The target is the Ragulator complex protein LAMTOR4 homolog from Anthozoa: MAGSTYGLDKIAGVQGYLVVNPDGAVLASSGDLENDEKTAGVIVDMLQTASMIPLSGDSSHSLKRLSVHFGNFVLMATVTNQRIFIVKRPTTETE

Our starting design is a 63-residue minibinder: MSAAMRRLLRLAREIAELMGGDLVVTFEYEYEGHVIRVKIKVVKGRAYVLSITEEPVEEEEEN

Predicted starting complex, target first:
Amino acid sequence: MAGSTYGLDKIAGVQGYLVVNPDGAVLASSGDLENDEKTAGVIVDMLQTASMIPLSGDSSHSLKRLSVHFGNFVLMATVTNQRIFIVKRPTTETE
Amino acid sequence: MSAAMRRLLRLAREIAELMGGDLVVTFEYEYEGHVIRVKIKVVKGRAYVLSITEEPVEEEEEN
């Protein structure tokens, strides 16, 4: 069974994934993103930088998700307390 | 423009170069029952803030 995928295989059309710790280390990878440390590093930097954006003065904002829509595929990163999950899948019209 | 936003624009260009071209990046923040979406567009190596929007979060089932 796909228990080691953290449920990532439930996403339709998954072309690859990364599981990354906040330091940028790749904990697991598959498919088109297999061992893609460059992409993991840029995504982690984006998440850390986005957390510093002052959206409402002193208000506390919780960054939950990052998505990158390219012409042919989407990267979707979900942030938890200890891990970052990055999934690559084909672009759909409803993106 | 804040230094963090400038850095995000540079990073958006970097991911566009790594993975092949024009893109839109969406950051979703949650704050007191609202979702704030910041969108950055990259076209031909130029990155800019496309929009910043705020909408109430609709309640969803957790089970």
């Amino acid at each position: 069974m796909a228990g080691s995928t953290y449920g990532l295989d439930k996403i339709a059309g998954v072309q690859g994934y990364l599981v990354v710790n906040p330091d940028g280390a790749v904990l697991a990878s598959s498919g088109d993103l297999e061992n893609d440390e460059k992409t993991a590093g840029v995504i982690v930097d984006m998440l850390q930088t986005a957390s510093m954006i002052p959206l409402s003065g002193d208000s506390s904002h919780s960054l939950k998700r990052l998505s990158v829509h390219f012409g042919n595929f989407v990267l979707m990163a979900t942030v938890t307390n200890q891990r970052i999950f990055i999934v690559k899948r084909p672009t759909t019209e409803t993106e | 423009m804040s230094a963090a936003m400038r850095r995000l624009l540079r990073l958006a260009r970097e991911i566009a170069e790594l993975m092949g071209g024009d893109l839109v990046v969406t950051f979703e923040y949650e704050y007191e029952g609202h979702v704030i979406r910041v969108k950055i567009k990259v076209v031909k190596g130029r990155a800019y803030v496309l929009s910043i929007t705020e909408e109430p979060v609709e309640e969803e089932e957790e089970n």

The binder's first helix lies along a largely hydrophobic target surface running from Val42 through Met46 to Ile53. Its first strand pairs with the target's Ser62 to His69 and ends beside the target loop carrying Asp58. Every structure here is modeled, and every verdict on binding is a prediction from that model, not a measurement.

We begin with Leu11→Ile, Ala12→Leu, Val24→Pro and Glu28→Leu. Leu11 and Ala12 sit by target Met46, Val24 pairs with target His69, and Glu28 salt-bridges target Arg65. The variant is predicted to impair binding severely. The binder shifts, and Leu28 pairs with target Ser67. Proline has no amide hydrogen, so it may disrupt the strand pairing.

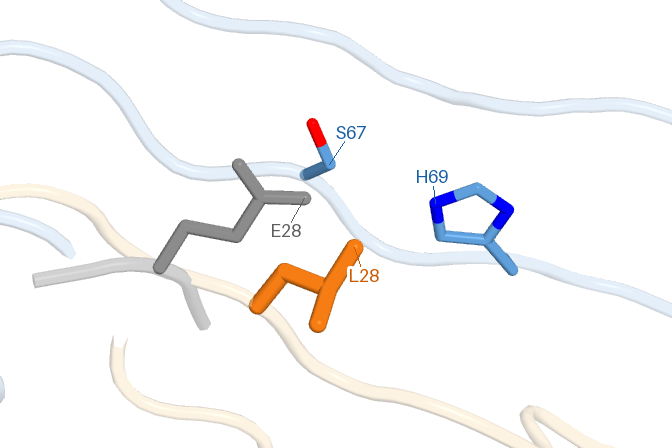
Glu28→Leu near target Ser67 and His69, with the old binder overlaid on the new pose (old side chain gray, new orange, target blue). Only one of the repeated predictions is pictured each time, with dashes for its possible hydrogen bonds; the text goes by what most predictions agree on, which may be fewer bonds.

Next come Ala4→Asn and Arg7→Ser, whose original side chains rest on target Met52 and Ile53, and on Thr49, respectively. Predicted binding is essentially unchanged. Both replacements only graze the target, suggesting those contacts contribute little.

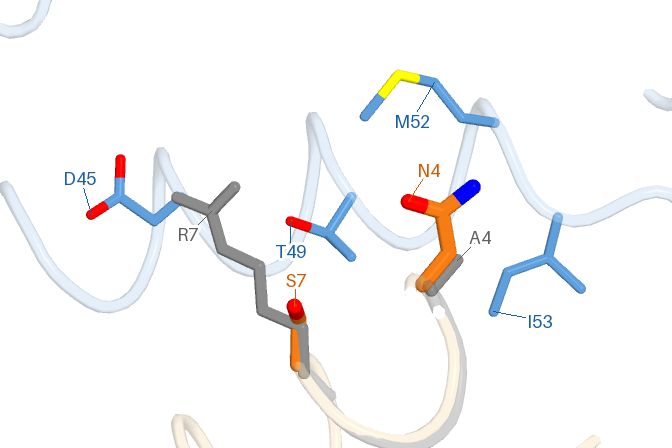
Ala4→Asn and Arg7→Ser beside target Thr49, Met52 and Ile53.

Now we combine Arg7→Lys, Ile15→Val, Met19→Ala and Asp22→Asn. Ile15 touches target Thr39 and Val42, while Met19 meets target Phe70, Phe73 and Leu75. In silico, this matches the parent sequence. Both shortened hydrophobic residues contact target Phe70, and a salt bridge from Lys7 to target Asp45 may offset the lost packing.

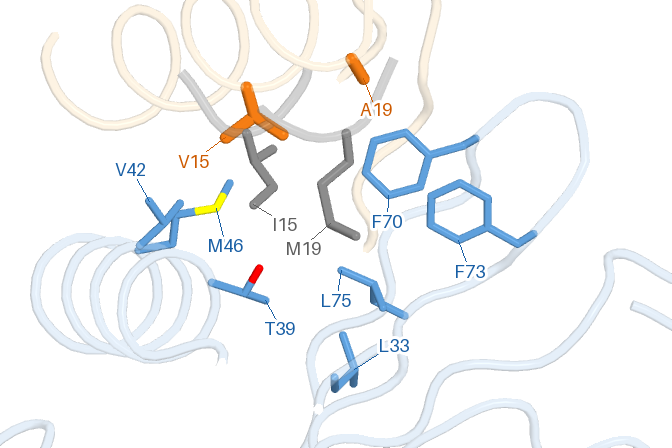
Ile15→Val and Met19→Ala near target Val42, Phe70 and Phe73.

What about Leu8→Lys with Val25→Ala? Leu8 lies against target Met46, Thr49, Ala50 and Ile53, and Val25 against target Met46, Leu66 and Val68. The pair is computed to be neutral. Ala25 makes little contact, but Lys8 hydrogen-bonds to the target backbone at Pro54 and Leu55, perhaps compensating.

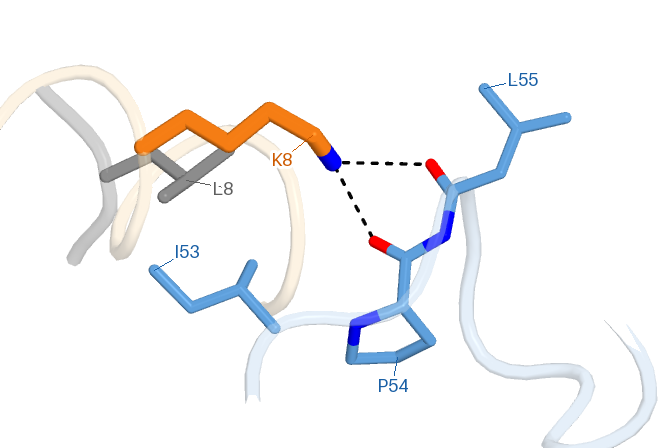
Leu8→Lys near target Ile53, Pro54 and Leu55, with the old binder overlaid on the new pose.

Take Ala4→Glu, Ala12→Asn, Asp22→Phe and Glu30→Asp. Ala12 and Asp22 only brush the target, whereas Glu30 pairs with target Ser62. This is a poorer predicted binder. Phe22 reaches target Met46, Val68 and Phe70, but binder Leu8, Glu14 and Leu18 lose contacts, so the new packing may come at the helix's expense.

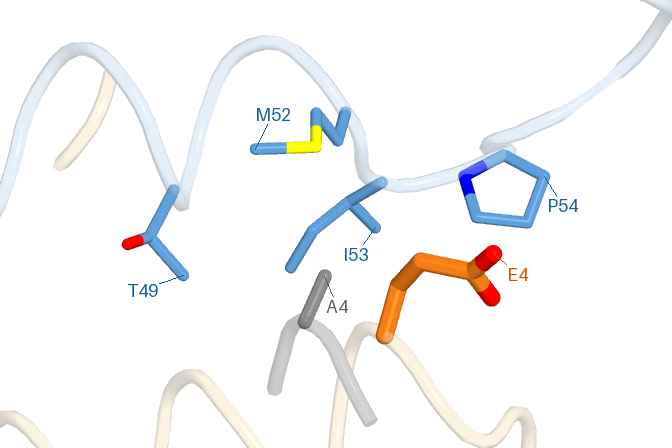
Ala4→Glu beside target Met52, Ile53 and Pro54.

Arg7→His and Ala12→Gln alter residues facing target Thr49 and Met46, respectively. Together they are predicted to weaken binding. Their own contacts persist, while binder Ala4, Val25 and Phe27 each lose one. Possibly a larger residue at 12 disturbs how helix and strand fit together.

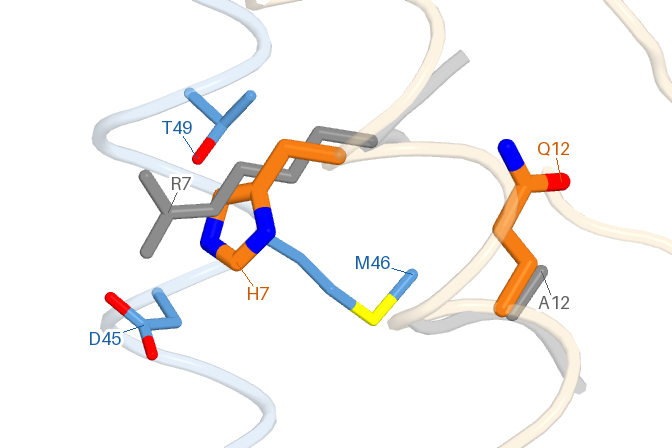
Arg7→His and Ala12→Gln near target Asp45, Met46 and Thr49.

Arg7→His returns with Val24→Ile, Val25→Asn and Glu28→Gln, at strand positions that meet target His69, Val68 and Arg65. The variant underperforms in silico. Ile24 loses its backbone bond, Asn25 scarcely touches the hydrophobic patch, and Gln28 pairs with target Ser67. The strand appears to slip out of register.

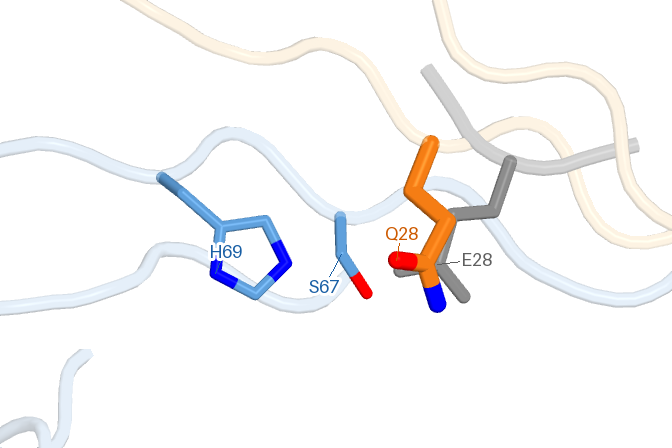
Glu28→Gln near target Ser67 and His69, with the old binder overlaid on the new pose.

Consider Ile15→Leu, Met19→Tyr, Glu30→Arg and Glu32→Lys. Ile15 and Met19 cover the target around Val42 and Phe70, Glu30 leans on target Lys64, and Glu32 has no stable partner. The set is predicted to improve binding and becomes the parent sequence. Leu15 reaches target Val68, Tyr19 keeps methionine's hydrophobic contacts while hydrogen-bonding to target Thr39, and Lys32 salt-bridges target Asp58. Arg30 retains the existing contacts. Added polar bonds at both ends of the site probably help, though no single mutation can take the credit.

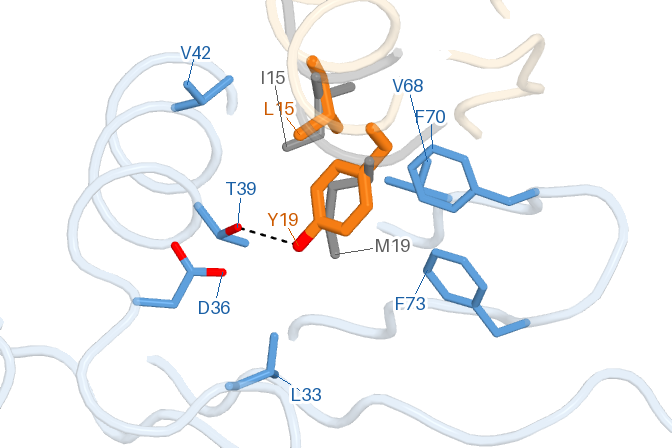
Met19→Tyr and Ile15→Leu among target Thr39, Val42, Val68 and Phe70.

On this background we try Asp22→Glu, at the interface margin, and Glu28→Ala, at the partner of target Arg65. Predicted binding holds steady. Ala28 loses the salt bridge but keeps its backbone bonds, which suggests that pairing matters more than charge here.

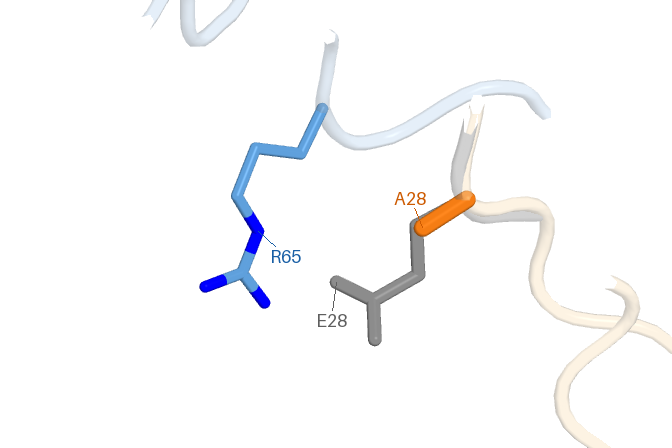
Glu28→Ala opposite target Arg65.

Then come Arg30→Lys and Tyr31→His. Arg30 pairs with target Ser62, and Tyr31 nestles into the target loop, hydrogen-bonding to Asp58. The computed result is a draw. Lys30 behaves like arginine, and His31 bonds to target Ser60 instead, apparently a fair exchange.

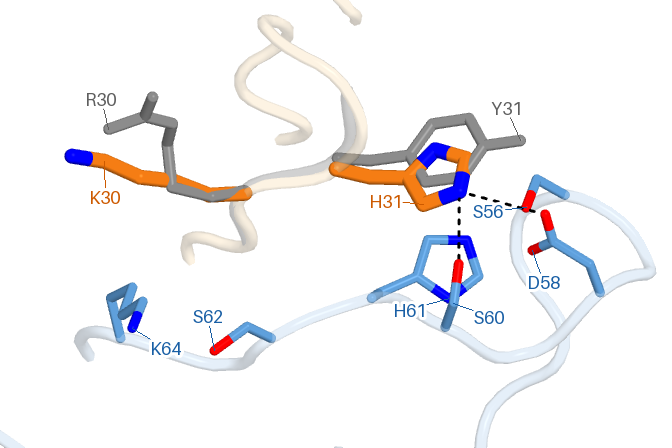
Tyr31→His and Arg30→Lys near target Asp58, Ser60, Ser62 and Lys64.

With Leu23→Ile and Tyr29→Trp, we change a leucine touching target Val68 and Phe70 and a tyrosine bonded to the backbone of target Ala50. The combination is computed to be unfavorable. Those interactions survive, but Trp29 loses target His61, and binder Ser2, Ala4 and Val25 shed contacts. Altered side-chain shapes may seat the binder less snugly.

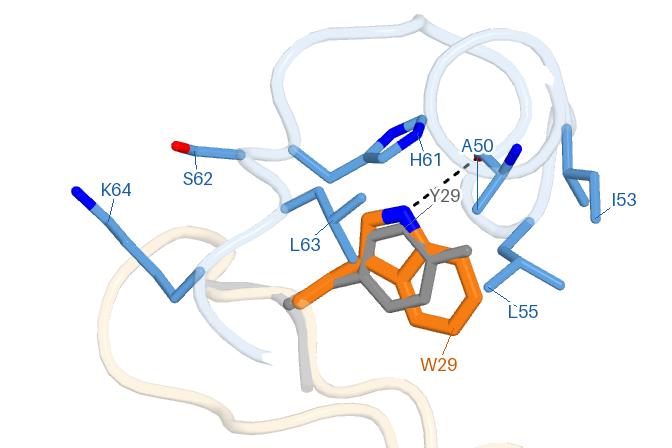
Tyr29→Trp among target Ala50, Leu55, His61 and Leu63.

Arg7→Leu and Tyr31→Trp revisit the residues touching target Thr49 and the Asp58 loop. The variant ties with the parent sequence in silico. Leu7 keeps its contact, and Trp31 hydrogen-bonds to target Ser56, Asp58 and Ser60. Extra bonds to this loop seem to buy little.

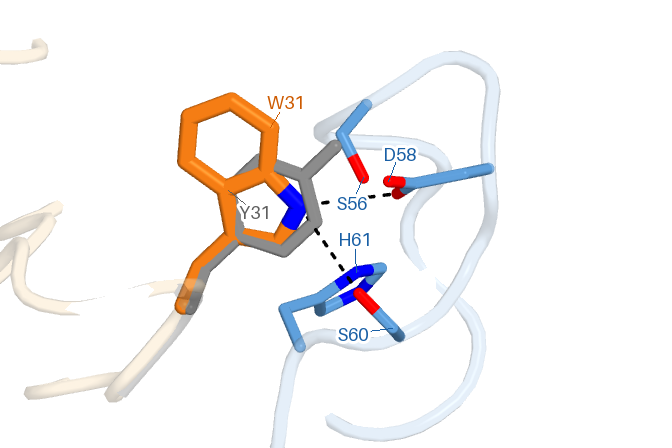
Tyr31→Trp beside target Ser56, Asp58, Ser60 and His61.

Now take Ser2→Ile, Leu8→Met, Leu11→Phe and Tyr31→Phe. Ser2 touches target Pro54, both leucines meet target Met46, and Tyr31 bonds to target Asp58. We get a much poorer predicted binder. Ile2 disengages, Met8 misses target Ile53, and Phe31 lacks the bonding hydroxyl, although Phe11 adds target Thr49. These losses may be cumulative.

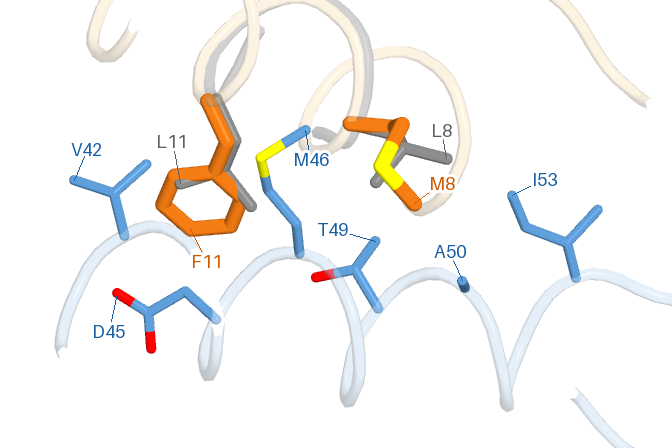
Leu8→Met and Leu11→Phe along target Asp45, Met46, Thr49 and Ile53.

Val25→Ala reappears, this time with Glu60→Ala. Val25 contacts target Met46, Leu66 and Val68, while Glu60 has no lasting target contact. This variant is predicted to strengthen binding and becomes the parent sequence. Ala25 only skims the target and Ala60 stays free, but binder Leu15 gains target Met46 and Phe70. A smaller residue at 25 might let the helix settle, yet neutral variants show those gains too, so the contacts do not fully explain the result.

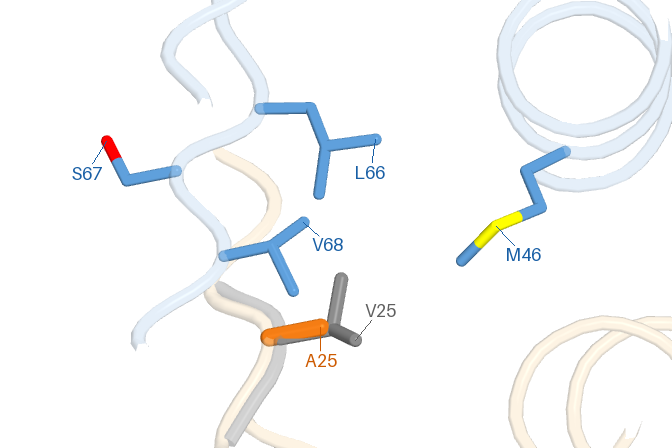
Val25→Ala opposite target Met46, Leu66, Ser67 and Val68.

How do Leu8→Phe and Lys32→Arg fare? Leu8 rests on target Met46, Thr49 and Ala50, and Lys32 bridges to target Asp58. They are computed to be strongly unfavorable. Arg32 loses the salt bridge, Phe8 reaches target Ile53, and binder Phe27 trades target Met46 for Ile53. Aromatic crowding and the missing charge pair are both plausible causes.

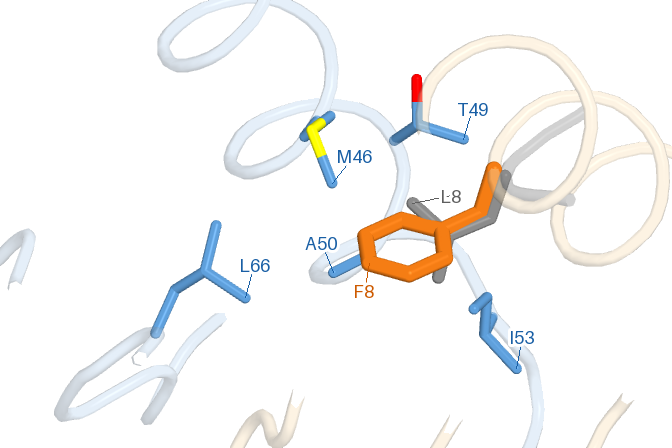
Leu8→Phe among target Met46, Ala50 and Ile53.

Another set is Met5→Phe, Leu15→Val, Leu18→Lys and Arg30→Pro, at residues contacting target Ile53, Val68, Lys38 and Ser62, respectively. It is predicted to weaken binding sharply. Phe5 keeps its partner, but Val15 loses target Val68, Lys18 moves to target Val42, and Pro30 loses the backbone bond. Interrupted strand pairing is a likely contributor.

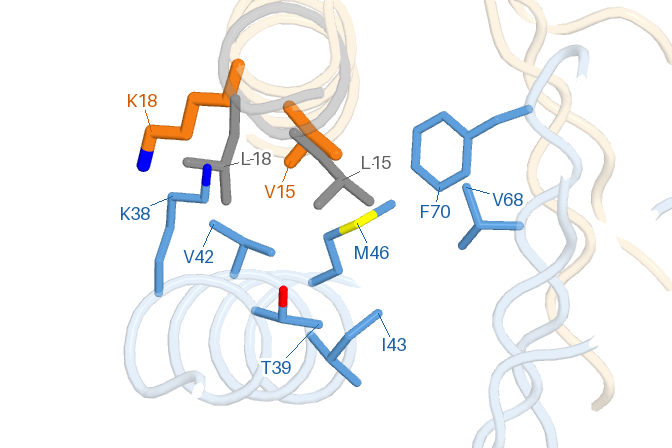
Leu15→Val and Leu18→Lys near target Lys38, Val42, Val68 and Phe70.

Leu8→Met and Leu11→Phe, both over target Met46, now accompany Glu14→Gln near target Val42 and Glu28→Asp opposite target Arg65. Predicted binding hardly moves. Met8 loses target Met46, Phe11 adds target Thr49, and Asp28 keeps only its backbone bonds. Again, the salt bridge at 28 looks dispensable.

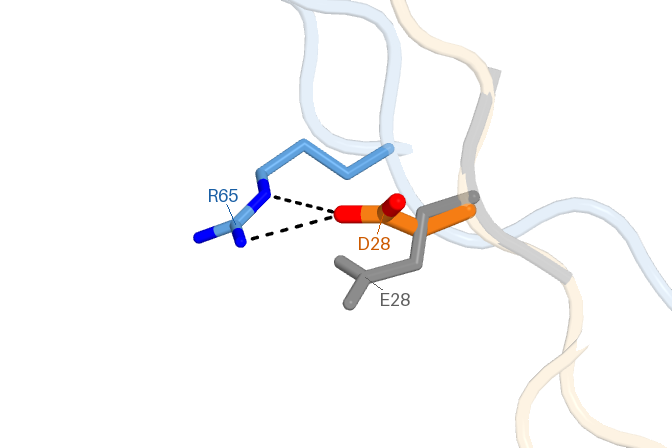
Glu28→Asp opposite target Arg65.

We also pair Leu11→Phe with Leu23→Trp. Leu11 touches target Asp45 and Met46, and Leu23 touches target Val68 and Phe70. The variant underperforms badly in silico. Phe11 exchanges target Asp45 for Thr49, while Trp23 keeps the same partners. Because the preceding variant tolerates Phe11, tryptophan's bulk is the likelier cause.

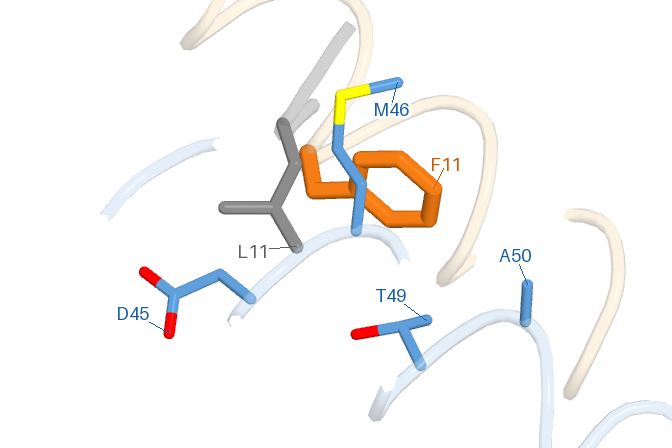
Leu11→Phe beside target Asp45, Met46, Thr49 and Ala50.

The best design overall therefore carries Ile15→Leu, Met19→Tyr, Val25→Ala, Glu30→Arg, Glu32→Lys and Glu60→Ala, and it is a far better predicted binder than our starting point.

Here is its sequence: MSAAMRRLLRLARELAELYGGDLVATFEYRYKGHVIRVKIKVVKGRAYVLSITEEPVEEAEEN

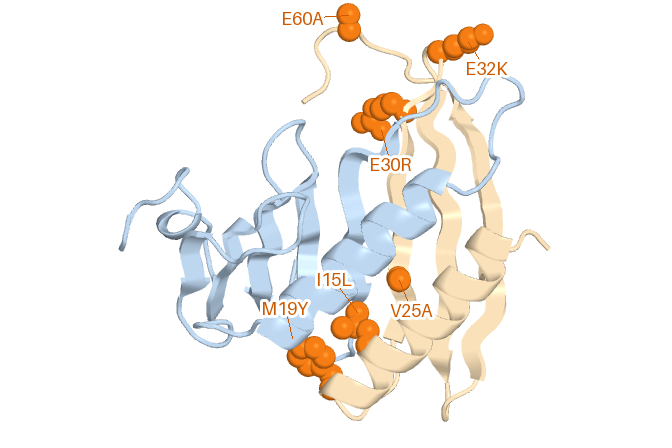
The final complex, with the target pale blue, the binder pale orange and the mutated side chains as orange spheres.

So what does this target want? The predictions favor a binder strand paired in register through positions 24, 26, 28 and 30, where the backbone seems to matter more than the side chains. They favor leucines at binder positions 8, 11, 15 and 23, with Phe27 and Tyr29, covering the hydrophobic surface around target Met46, Ala50 and Val68, and a small residue at binder position 25. They also favor Tyr19 reaching target Thr39 and Lys32 reaching target Asp58, although these arrive together. Binder position 7 is permissive, and 31 accepts rings that can hydrogen-bond.

The predictions argue against proline in the pairing strand, residues larger than alanine at 12, and bulkier aromatics at 8, 23 or 29. Each warning comes from variants with several mutations, so treat it as an inference to test.